# A nanobody against a diguanylate cyclase

The starting design is a 125-residue nanobody (VHH) that sits against a diguanylate cyclase from Candidatus Thiodiazotropha endolucinida through its CDR2 and CDR3 loops. All structures and binding outcomes here are computed predictions, and none comes from an assay.

Target sequence: MIGITLITSLSQRLSASYKKMHQQSIIDALTGIPNRRHFIDRLLAEYRRASRNSTALTLMICDIDYFKLYNDSLGHLEGDECLVKVAKTIHSSLQRGGDLCARYGGEEFIIILPNTDLNGGEKVARRIKQDIAALAIPHPNSPVGEHLTLSIGVATEAHDYPSQYKLIKRADDALYRSKQLGRNRIEIDAHDHSVSASSEIVVLQDKINQPG

Starting design: QVQLVESGGGLVQTGGSLRLSCAASGRTSSIGAMGWFRQAPGKEREFVSSIRSIDGSTFYANSVKGRFTISRDNAKNTVYLQMNSLKAEDTAVYYCAADRFPGLRLRSPDRADYWGQGTQVTVSS

Computed backbone of the complex, before any changes:
Amino acid sequence: MIGITLITSLSQRLSASYKKMHQQSIIDALTGIPNRRHFIDRLLAEYRRASRNSTALTLMICDIDYFKLYNDSLGHLEGDECLVKVAKTIHSSLQRGGDLCARYGGEEFIIILPNTDLNGGEKVARRIKQDIAALAIPHPNSPVGEHLTLSIGVATEAHDYPSQYKLIKRADDALYRSKQLGRNRIEIDAHDHSVSASSEIVVLQDKINQPG
Amino acid sequence: QVQLVESGGGLVQTGGSLRLSCAASGRTSSIGAMGWFRQAPGKEREFVSSIRSIDGSTFYANSVKGRFTISRDNAKNTVYLQMNSLKAEDTAVYYCAADRFPGLRLRSPDRADYWGQGTQVTVSS
Repeated sequence: MIGITLITSLSQRLSASYKKMHQQSIIDALTGIPNRRHFIDRLLAEYRRASRNSTALTLMICDIDYFKLYNDSLGHLEGDECLVKVAKTIHSSLQRGGDLCARYGGEEFIIILPNTDLNGGEKVARRIKQDIAALAIPHPNSPVGEHLTLSIGVATEAHDYPSQYKLIKRADDALYRSKQLGRNRIEIDAHDHSVSASSEIVVLQDKINQPG
Repeated sequence: QVQLVESGGGLVQTGGSLRLSCAASGRTSSIGAMGWFRQAPGKEREFVSSIRSIDGSTFYANSVKGRFTISRDNAKNTVYLQMNSLKAEDTAVYYCAADRFPGLRLRSPDRADYWGQGTQVTVSS
């Protein structure tokens, strides 16, 4: 009786410790959404699934515009509150249970949209941007406006699946272009939304992905 | 496990030059990008420069563009930061950093998976 009770109590405490360690390994402690490790694992799984099923997979990278200036002006506690609000808002902007928003680090969020083509990805990106604008978070020293804004890069994989790393690269290059073009905007990794024959699509993707 | 070791720091006059090196060892096949961050006393660690392994692209903070050049020797798993026209505001501890995810730019401390111990650069007038 006493020995069985002690073993049960130790088992419950050990189970709680493992649960806490697991949450720390896949959840961002500040925002409560998936962390970087969770994103990496999930992207690999979704990329493999999309390749097997020949389905579209869209990736978006979001970055809070001038977030260092926000922190320098308002302090790190206000910055942390801002990150929590942004993370919850992006998460709420995703409508399907298979969609994932993760905090990759700092002020960066990455979104995985399974079974989503380029047009669907653009629609989700616009909804995220609108929902963030609706928060009307003051950013009075921002060069882009009076409120906090996002820059968003979007890329889609469909029909040809060379590497999840190249998909990430295309989304990140699109994000960088958003920042070069003035921030507070969505940039899509596509020269033209028109789709050519499969051989021409490969050539167009090479030109888009090879700057200069 | 990856280990990063910086070298090349020191004391230099305004307008002078230094070249930093960062050698990576261990499981280096997992390195996606490498770069440099710096931290002045009482300030947060800030991005300086990085080079992305998947395409060799280089990136620079605006404060160092035109003065600093990053390069990588893939055979030695070593990155270099050539710092020219040094200013007093370049005084900081310089940290080498690496990311294990090949497609992303290493442009914020939160993207870095590995850090060196740092090397002091002091620019005096």

Numbering runs sequentially along each chain, without an antibody scheme. In CDR2, Ile54 lies against target Tyr165, Lys166 and Lys169, while Arg52 and Asp55 form salt bridges with the same helix. In CDR3, Phe101 and Leu104 cover a hydrophobic patch around target Ile168. The nanobody's Arg105, Arg107 and Arg111 meet acidic target side chains, and its Asp99 and Asp113 pair with target Arg36.

Each variant mutates the baseline, the best nanobody so far, and is compared with it.

## Arg52→His and Arg111→Lys

A note on this pair: it greatly weakens predicted affinity. Arg52 bridges target Asp172 and Asp173, and Arg111 bridges target Glu108 and Asp172. Histidine is mostly neutral and lysine offers fewer hydrogen bonds, so both could weaken those links, but the variant has no reliable pose to check. The baseline stays.

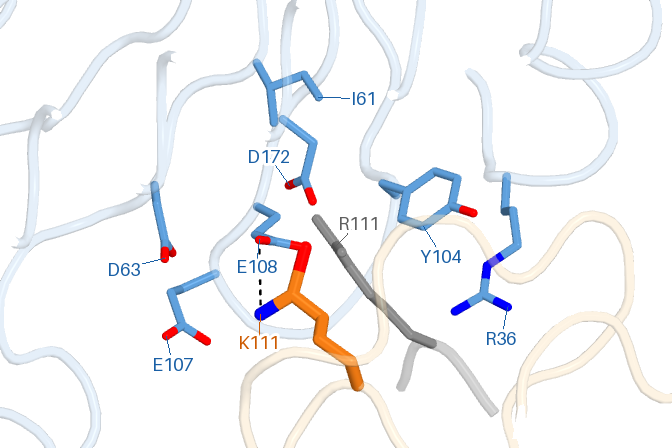
Arg111→Lys near target Tyr104, Glu108 and Asp172, with the old side chain gray, the new one orange and target residues blue. In every panel, a dashed line is a polar contact in that particular model; some don't hold up in repeat predictions, and the text doesn't count them.

## Leu104→Phe and Arg107→Lys

Judged against the baseline, this variant's predicted hold is far firmer. In CDR3, Leu104 touches target Tyr104, Ile168 and Asp172. Phenylalanine gives up the aspartate and adds target Phe39, Ile61 and Ile110, apparently filling the hydrophobic pocket better. Lys107 keeps arginine's salt bridges to target Asp63 and Glu108. The ring is the likelier cause, though it is not tested alone. Both mutations enter the baseline.

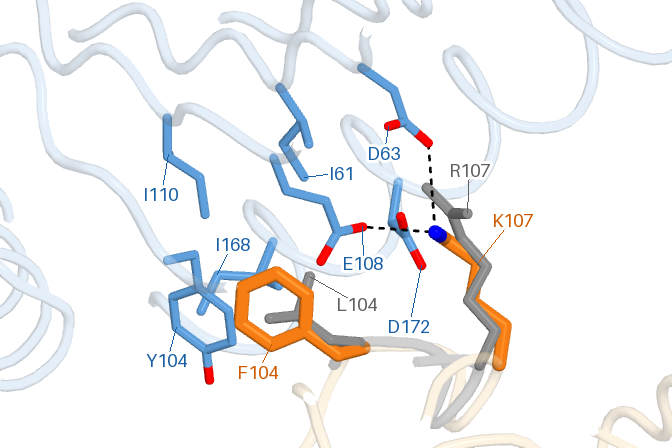
Leu104→Phe and Arg107→Lys with target Ile61, Asp63, Tyr104, Glu108, Ile110 and Ile168.

## Arg52→Asn, Ile54→Val, Ser108→Thr and Asp113→Glu

For this binder, these mutations severely hinder predicted binding. Asparagine cannot reproduce Arg52's salt bridge to target Asp173, and valine offers target Tyr165 and Lys166 less surface. The CDR3 changes, beside target Glu108 and Arg36, look milder. No dependable pose emerges to tell them apart, and all are dropped.

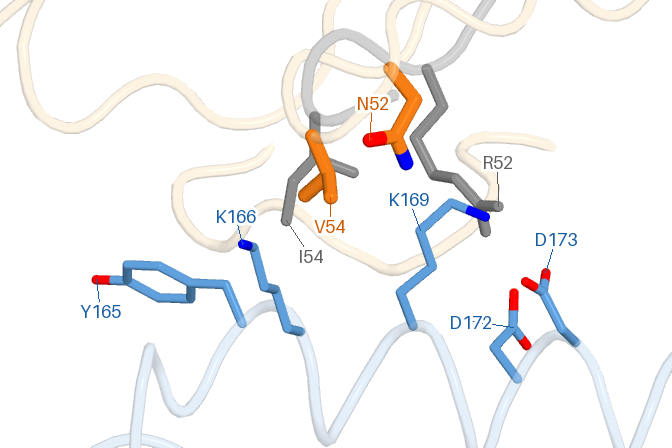
Ile54→Val and Arg52→Asn near target Tyr165, Lys166, Lys169 and Asp173.

## Phe59→Trp, Phe101→Tyr, Pro102→Lys and Arg111→Gly

Predicted affinity falls sharply with this set. Trp59 and Lys102 keep their predecessors' contacts with target Tyr176 and Tyr165, respectively, and Tyr101 adds target Tyr165 and Ile168. Gly111 makes a backbone hydrogen bond to target Arg36 but forfeits the salt bridges to target Glu108 and Asp172, plausibly the main cost. The baseline stands.

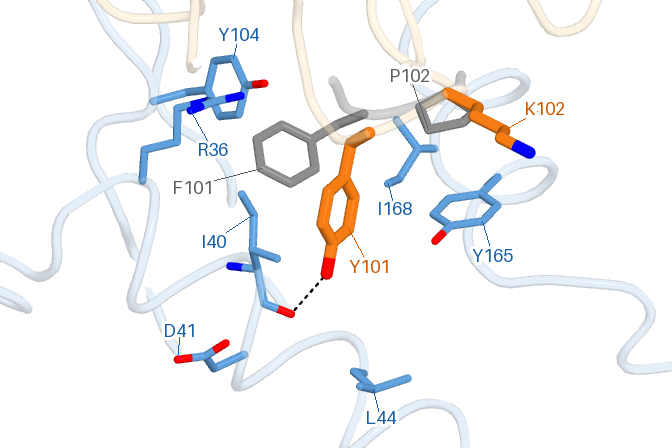
Phe101→Tyr and Pro102→Lys near target Ile40, Tyr165 and Ile168.

## Ile54→Met and Asp110→Gln

Relative to the baseline, the modelled hold is firmer. Flexible Met54 in CDR2 keeps target Tyr165 and Lys166 and also reaches Lys169. In CDR3, Gln110 stays against target Gly105 and loses aspartate's hydrogen bonds, but it removes a negative charge near target Glu107. Better packing, less repulsion or both may account for the gain. Both carry forward.

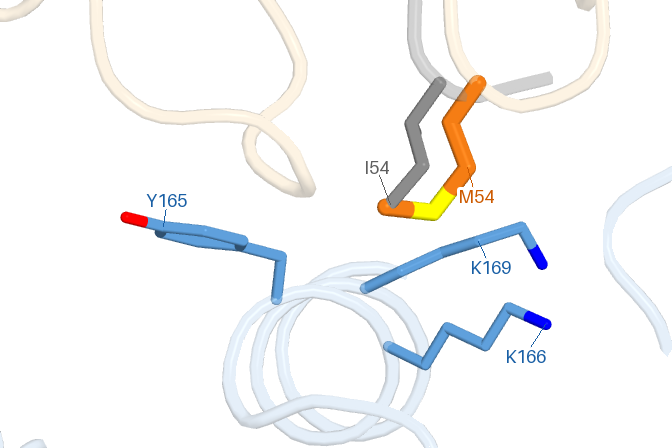
Ile54→Met beside target Tyr165, Lys166 and Lys169.

## Ser57→Asp, Thr58→Pro, Gly103→Glu and Phe104→Leu

This combination is expected to hinder binding badly, and the pose shifts. In CDR2, Asp57 brings a like charge near target Asp173, while position 58 still makes no lasting contact. Glu103 sets a carboxylate against target Tyr165 and Ile168, which glycine only grazes. Leu104 loses target Ile61 and Ile110. Several of these could be costly, and none is kept.

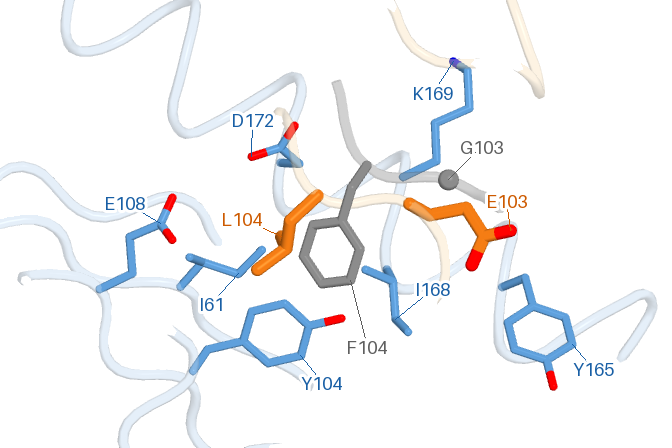
Phe104→Leu and Gly103→Glu with target Ile61, Tyr104, Tyr165 and Ile168.

## Phe101→Glu and Arg105→Tyr

These CDR3 mutations weaken predicted affinity. Glu101 gains a salt bridge to target Arg36 but puts a charge against target Ile40 in place of a hydrophobic ring. Tyr105 retains the contact with target Tyr176 and the backbone hydrogen bond to target Asp172, yet loses the salt bridge there. The new ion pair seems insufficient compensation, and the baseline stays.

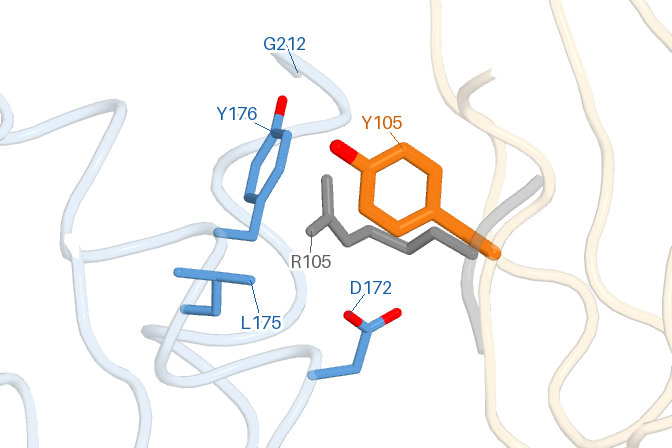
Arg105→Tyr beside target Asp172, Leu175 and Tyr176.

## Met54→Arg and Pro102→Tyr

Against the baseline, the computed hold is far looser, with no trustworthy pose. Arginine would place a positive charge where Met54 lies along target Lys166 and Lys169. Tyrosine would replace the compact, rigid proline against target Tyr165. Repulsion or a disturbed CDR3 could explain the result. Neither mutation is kept.

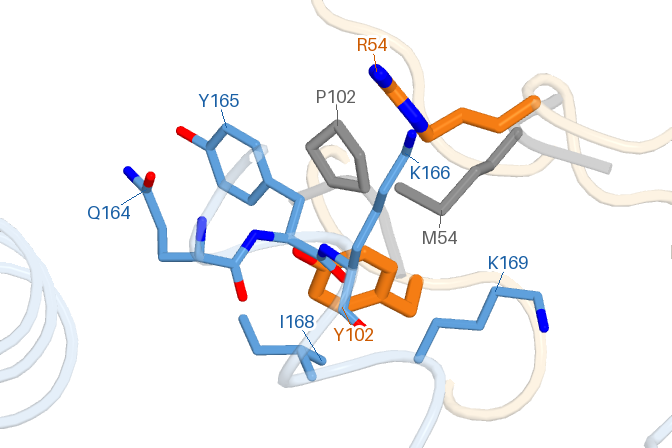
Met54→Arg and Pro102→Tyr laid onto the earlier pose, near target Tyr165, Lys166 and Lys169.

## Phe59→Met, Phe104→Tyr, Arg105→Tyr and Lys107→Ala

For this nanobody, the set strongly hinders predicted binding. It removes a ring from beside target Tyr176, adds a hydroxyl to the hydrophobic pocket, and strips the charges that pair with target Asp172, Asp63 and Glu108. The variant cannot be placed with confidence, so the cause stays open and the baseline is unchanged.

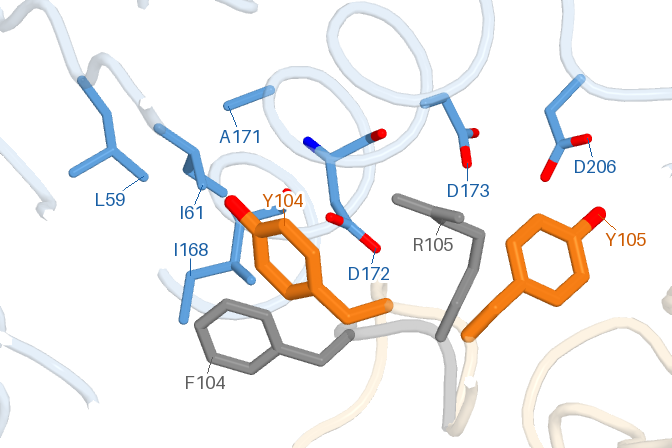
Phe104→Tyr and Arg105→Tyr laid onto the earlier pose, near target Ile61, Ile168 and Asp172.

## Phe104→Leu and Ser108→Leu

Predicted affinity drops steeply with this pair. Leu104 again loses target Ile61 and Ile110, supporting the idea that it underfills the pocket. Leu108 presses a nonpolar group against target Glu108, which serine only brushes, and may add its own penalty. Both are dropped.

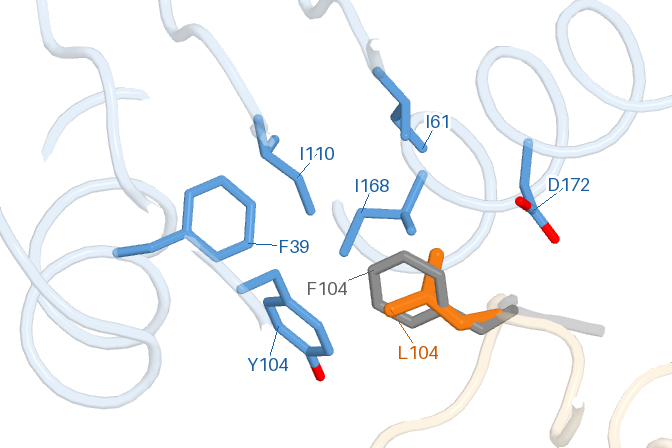
Phe104→Leu among target Phe39, Ile61, Tyr104, Ile110 and Ile168.

## Thr58→Ser and Arg111→Pro

Compared with the baseline, the predicted grip is much looser, and no pose is well supported. Thr58 has no stable target contact, so suspicion falls on Pro111, which cannot bridge target Glu108 and Asp172 and also constrains the CDR3 backbone. The baseline stands.

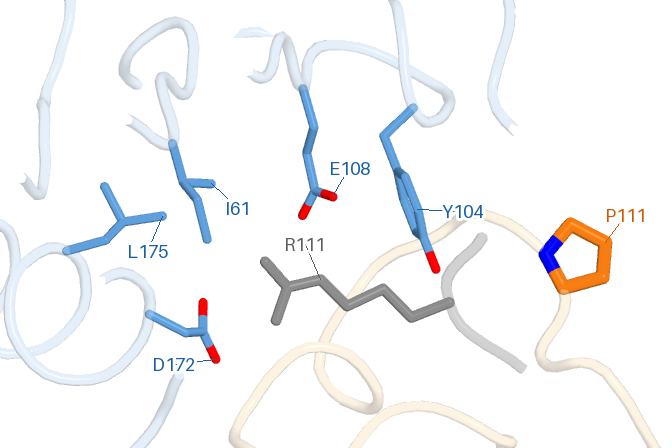
Arg111→Pro laid onto the earlier pose, near target Tyr104, Glu108 and Asp172.

## Pro102→Phe and Arg111→Tyr

These mutations greatly hinder modelled binding. Phenylalanine may crowd target Tyr165 where proline fits. Tyrosine could in principle cover target Tyr104 as Arg111 does, but it has no charge for the neighboring acids. Without a credible pose these remain inferences, and neither is kept.

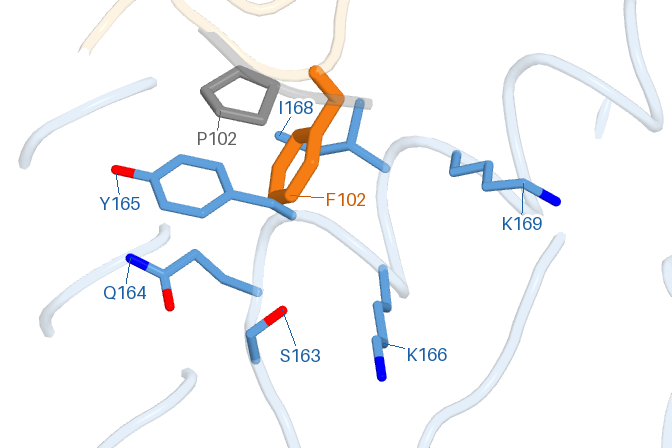
Pro102→Phe laid onto the earlier pose, near target Tyr165, Ile168 and Lys169.

## Phe104→Gly and Arg111→Gln

This pair lowers predicted affinity by a wide margin and moves the pose. Gly104 vacates the pocket, only skimming target Tyr104. Gln111 hydrogen-bonds to target Glu108 and the backbone of target Tyr104, but arginine's salt bridges are gone. Neutral hydrogen bonds apparently cannot cover the combined loss. The baseline stays.

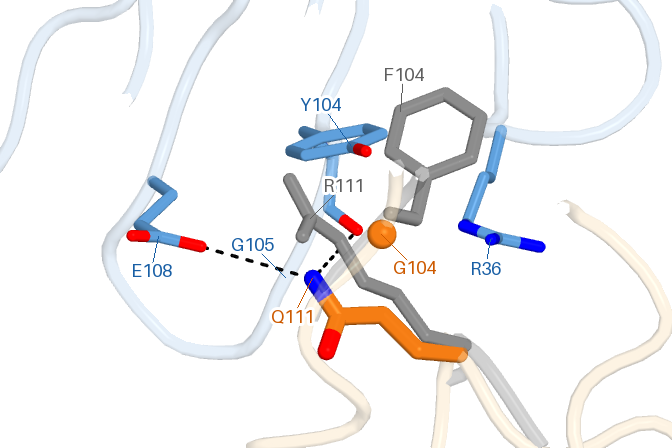
Arg111→Gln and Phe104→Gly, with the old binder laid onto the new pose, near target Arg36, Tyr104 and Glu108.

## Arg52→Tyr and Phe104→Trp

Judged against the baseline, the expected hold is far looser, and the placement is uncertain. Tyr52 cannot form the salt bridge to target Asp173, while tryptophan may be too large for the space among target Ile61, Ile110 and Ile168. Both are discarded.

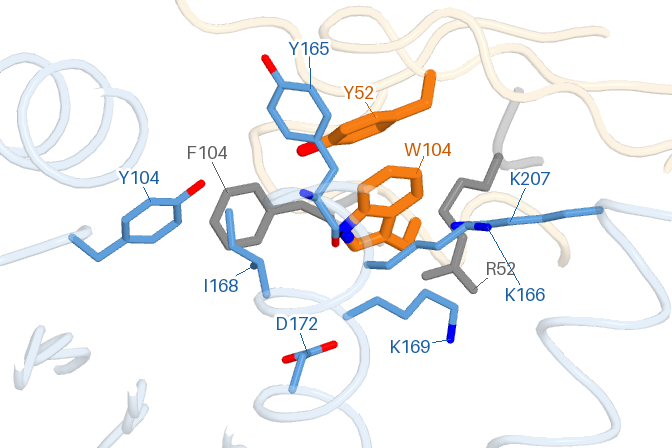
Phe104→Trp and Arg52→Tyr near target Tyr104, Ile168, Lys169 and Asp172.

## Arg52→Trp, Thr58→Phe, Gly103→Leu and Gln110→Ala

For this binder, the set severely hinders predicted binding, leaving no reliable pose. Trp52 removes the charge facing target Asp173, and Leu103 adds bulk close to the helix bearing target Ile168. Phe58 alters a noncontacting position, and Ala110 trims the residue beside target Gly105. Lost charge and crowding are plausible causes. The baseline stands.

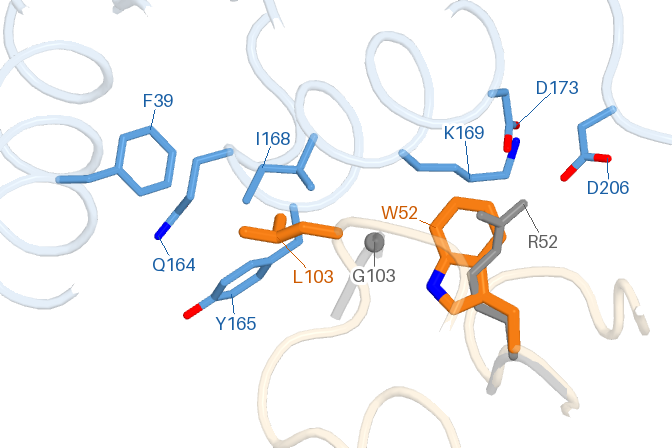
Gly103→Leu and Arg52→Trp laid onto the earlier pose, near target Tyr165, Ile168, Lys169 and Asp173.

## Phe101→Gly and Gln110→Asn

Predicted affinity is greatly weakened, and no convincing pose forms. Glycine removes the ring lying against target Arg36 and Ile40 and may loosen CDR3. Asparagine shortens the residue beside target Gly105, probably the smaller disturbance. Neither carries forward.

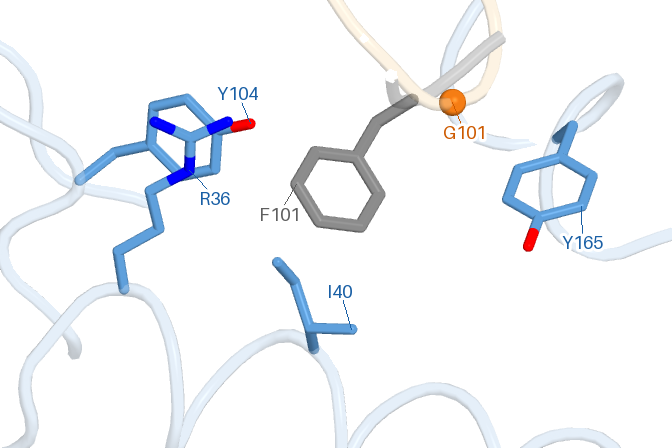
Phe101→Gly laid onto the earlier pose, near target Arg36, Ile40 and Tyr165.

## Ile31→Leu, Asp99→Ile, Lys107→Arg and Asp113→Trp

Against the baseline, the predicted hold is firmer, with a shifted pose. In CDR3, Trp113 exchanges a salt bridge with target Arg36 for packing against it and a hydrogen bond to target Tyr104. Arg107 rests on target Tyr176, abandoning lysine's bridges to target Asp63 and Glu108 and its proximity to target Lys179. Ile99 now grazes target Tyr104, while position 31 in CDR1 still has no steady contact. The new packing may outweigh the lost ion pairs, though no mutation is isolated. All four are kept.

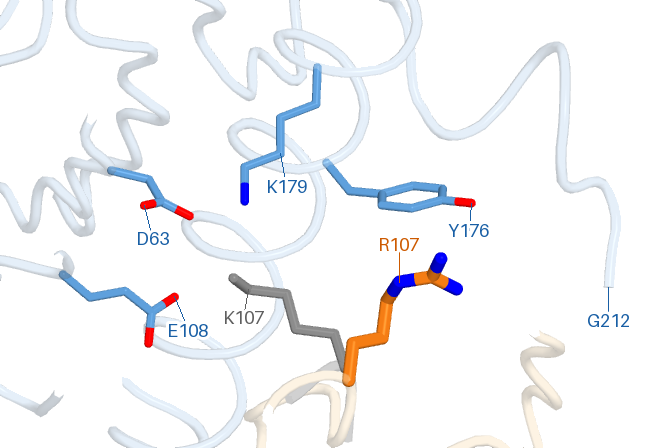
Lys107→Arg with target Asp63, Glu108, Tyr176 and Lys179.

## The resulting design

This variant is the best overall, with a confidently modelled interface and far stronger predicted binding than the start. It carries Ile31→Leu, Ile54→Met, Asp99→Ile, Leu104→Phe, Asp110→Gln and Asp113→Trp, with position 107 back at arginine.

Final design: QVQLVESGGGLVQTGGSLRLSCAASGRTSSLGAMGWFRQAPGKEREFVSSIRSMDGSTFYANSVKGRFTISRDNAKNTVYLQMNSLKAEDTAVYYCAAIRFPGFRLRSPQRAWYWGQGTQVTVSS

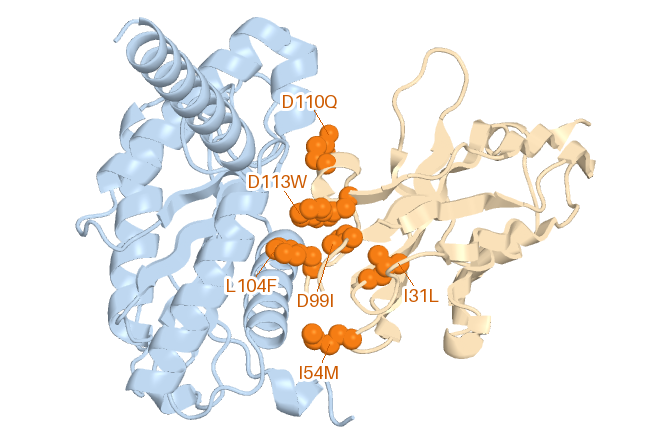
The whole final complex, with the target pale blue, the nanobody pale orange and side chains that differ from the start as orange spheres.

## What the target wants

Because mutations always come in groups, these preferences are inferred. The predictions favor phenylalanine at nanobody position 104, in the pocket lined by target Phe39, Tyr104, Ile110 and Ile168. Variants with smaller, larger or more polar residues there all fare worse. Beside it, they favor a hydrophobic Phe101 against target Ile40 and compact Pro102 and Gly103 near target Tyr165.

They also favor positive charge facing the target's acids: nanobody Arg111 for Glu108 and Asp172, and nanobody Arg52 and Arg105 for Asp173. Every variant replacing one of these arginines loses predicted affinity. The salt bridges from position 107 appear more dispensable.

Around the edges, the favored nanobody residues are a flexible, uncharged Met54 along target Lys166 and Lys169, a neutral Gln110 by target Gly105, and an aromatic Trp113 against target Arg36. The predictions argue against underfilling the pocket, adding bulk at nanobody positions 102 and 103, and placing like charges beside the target's lysines or acids.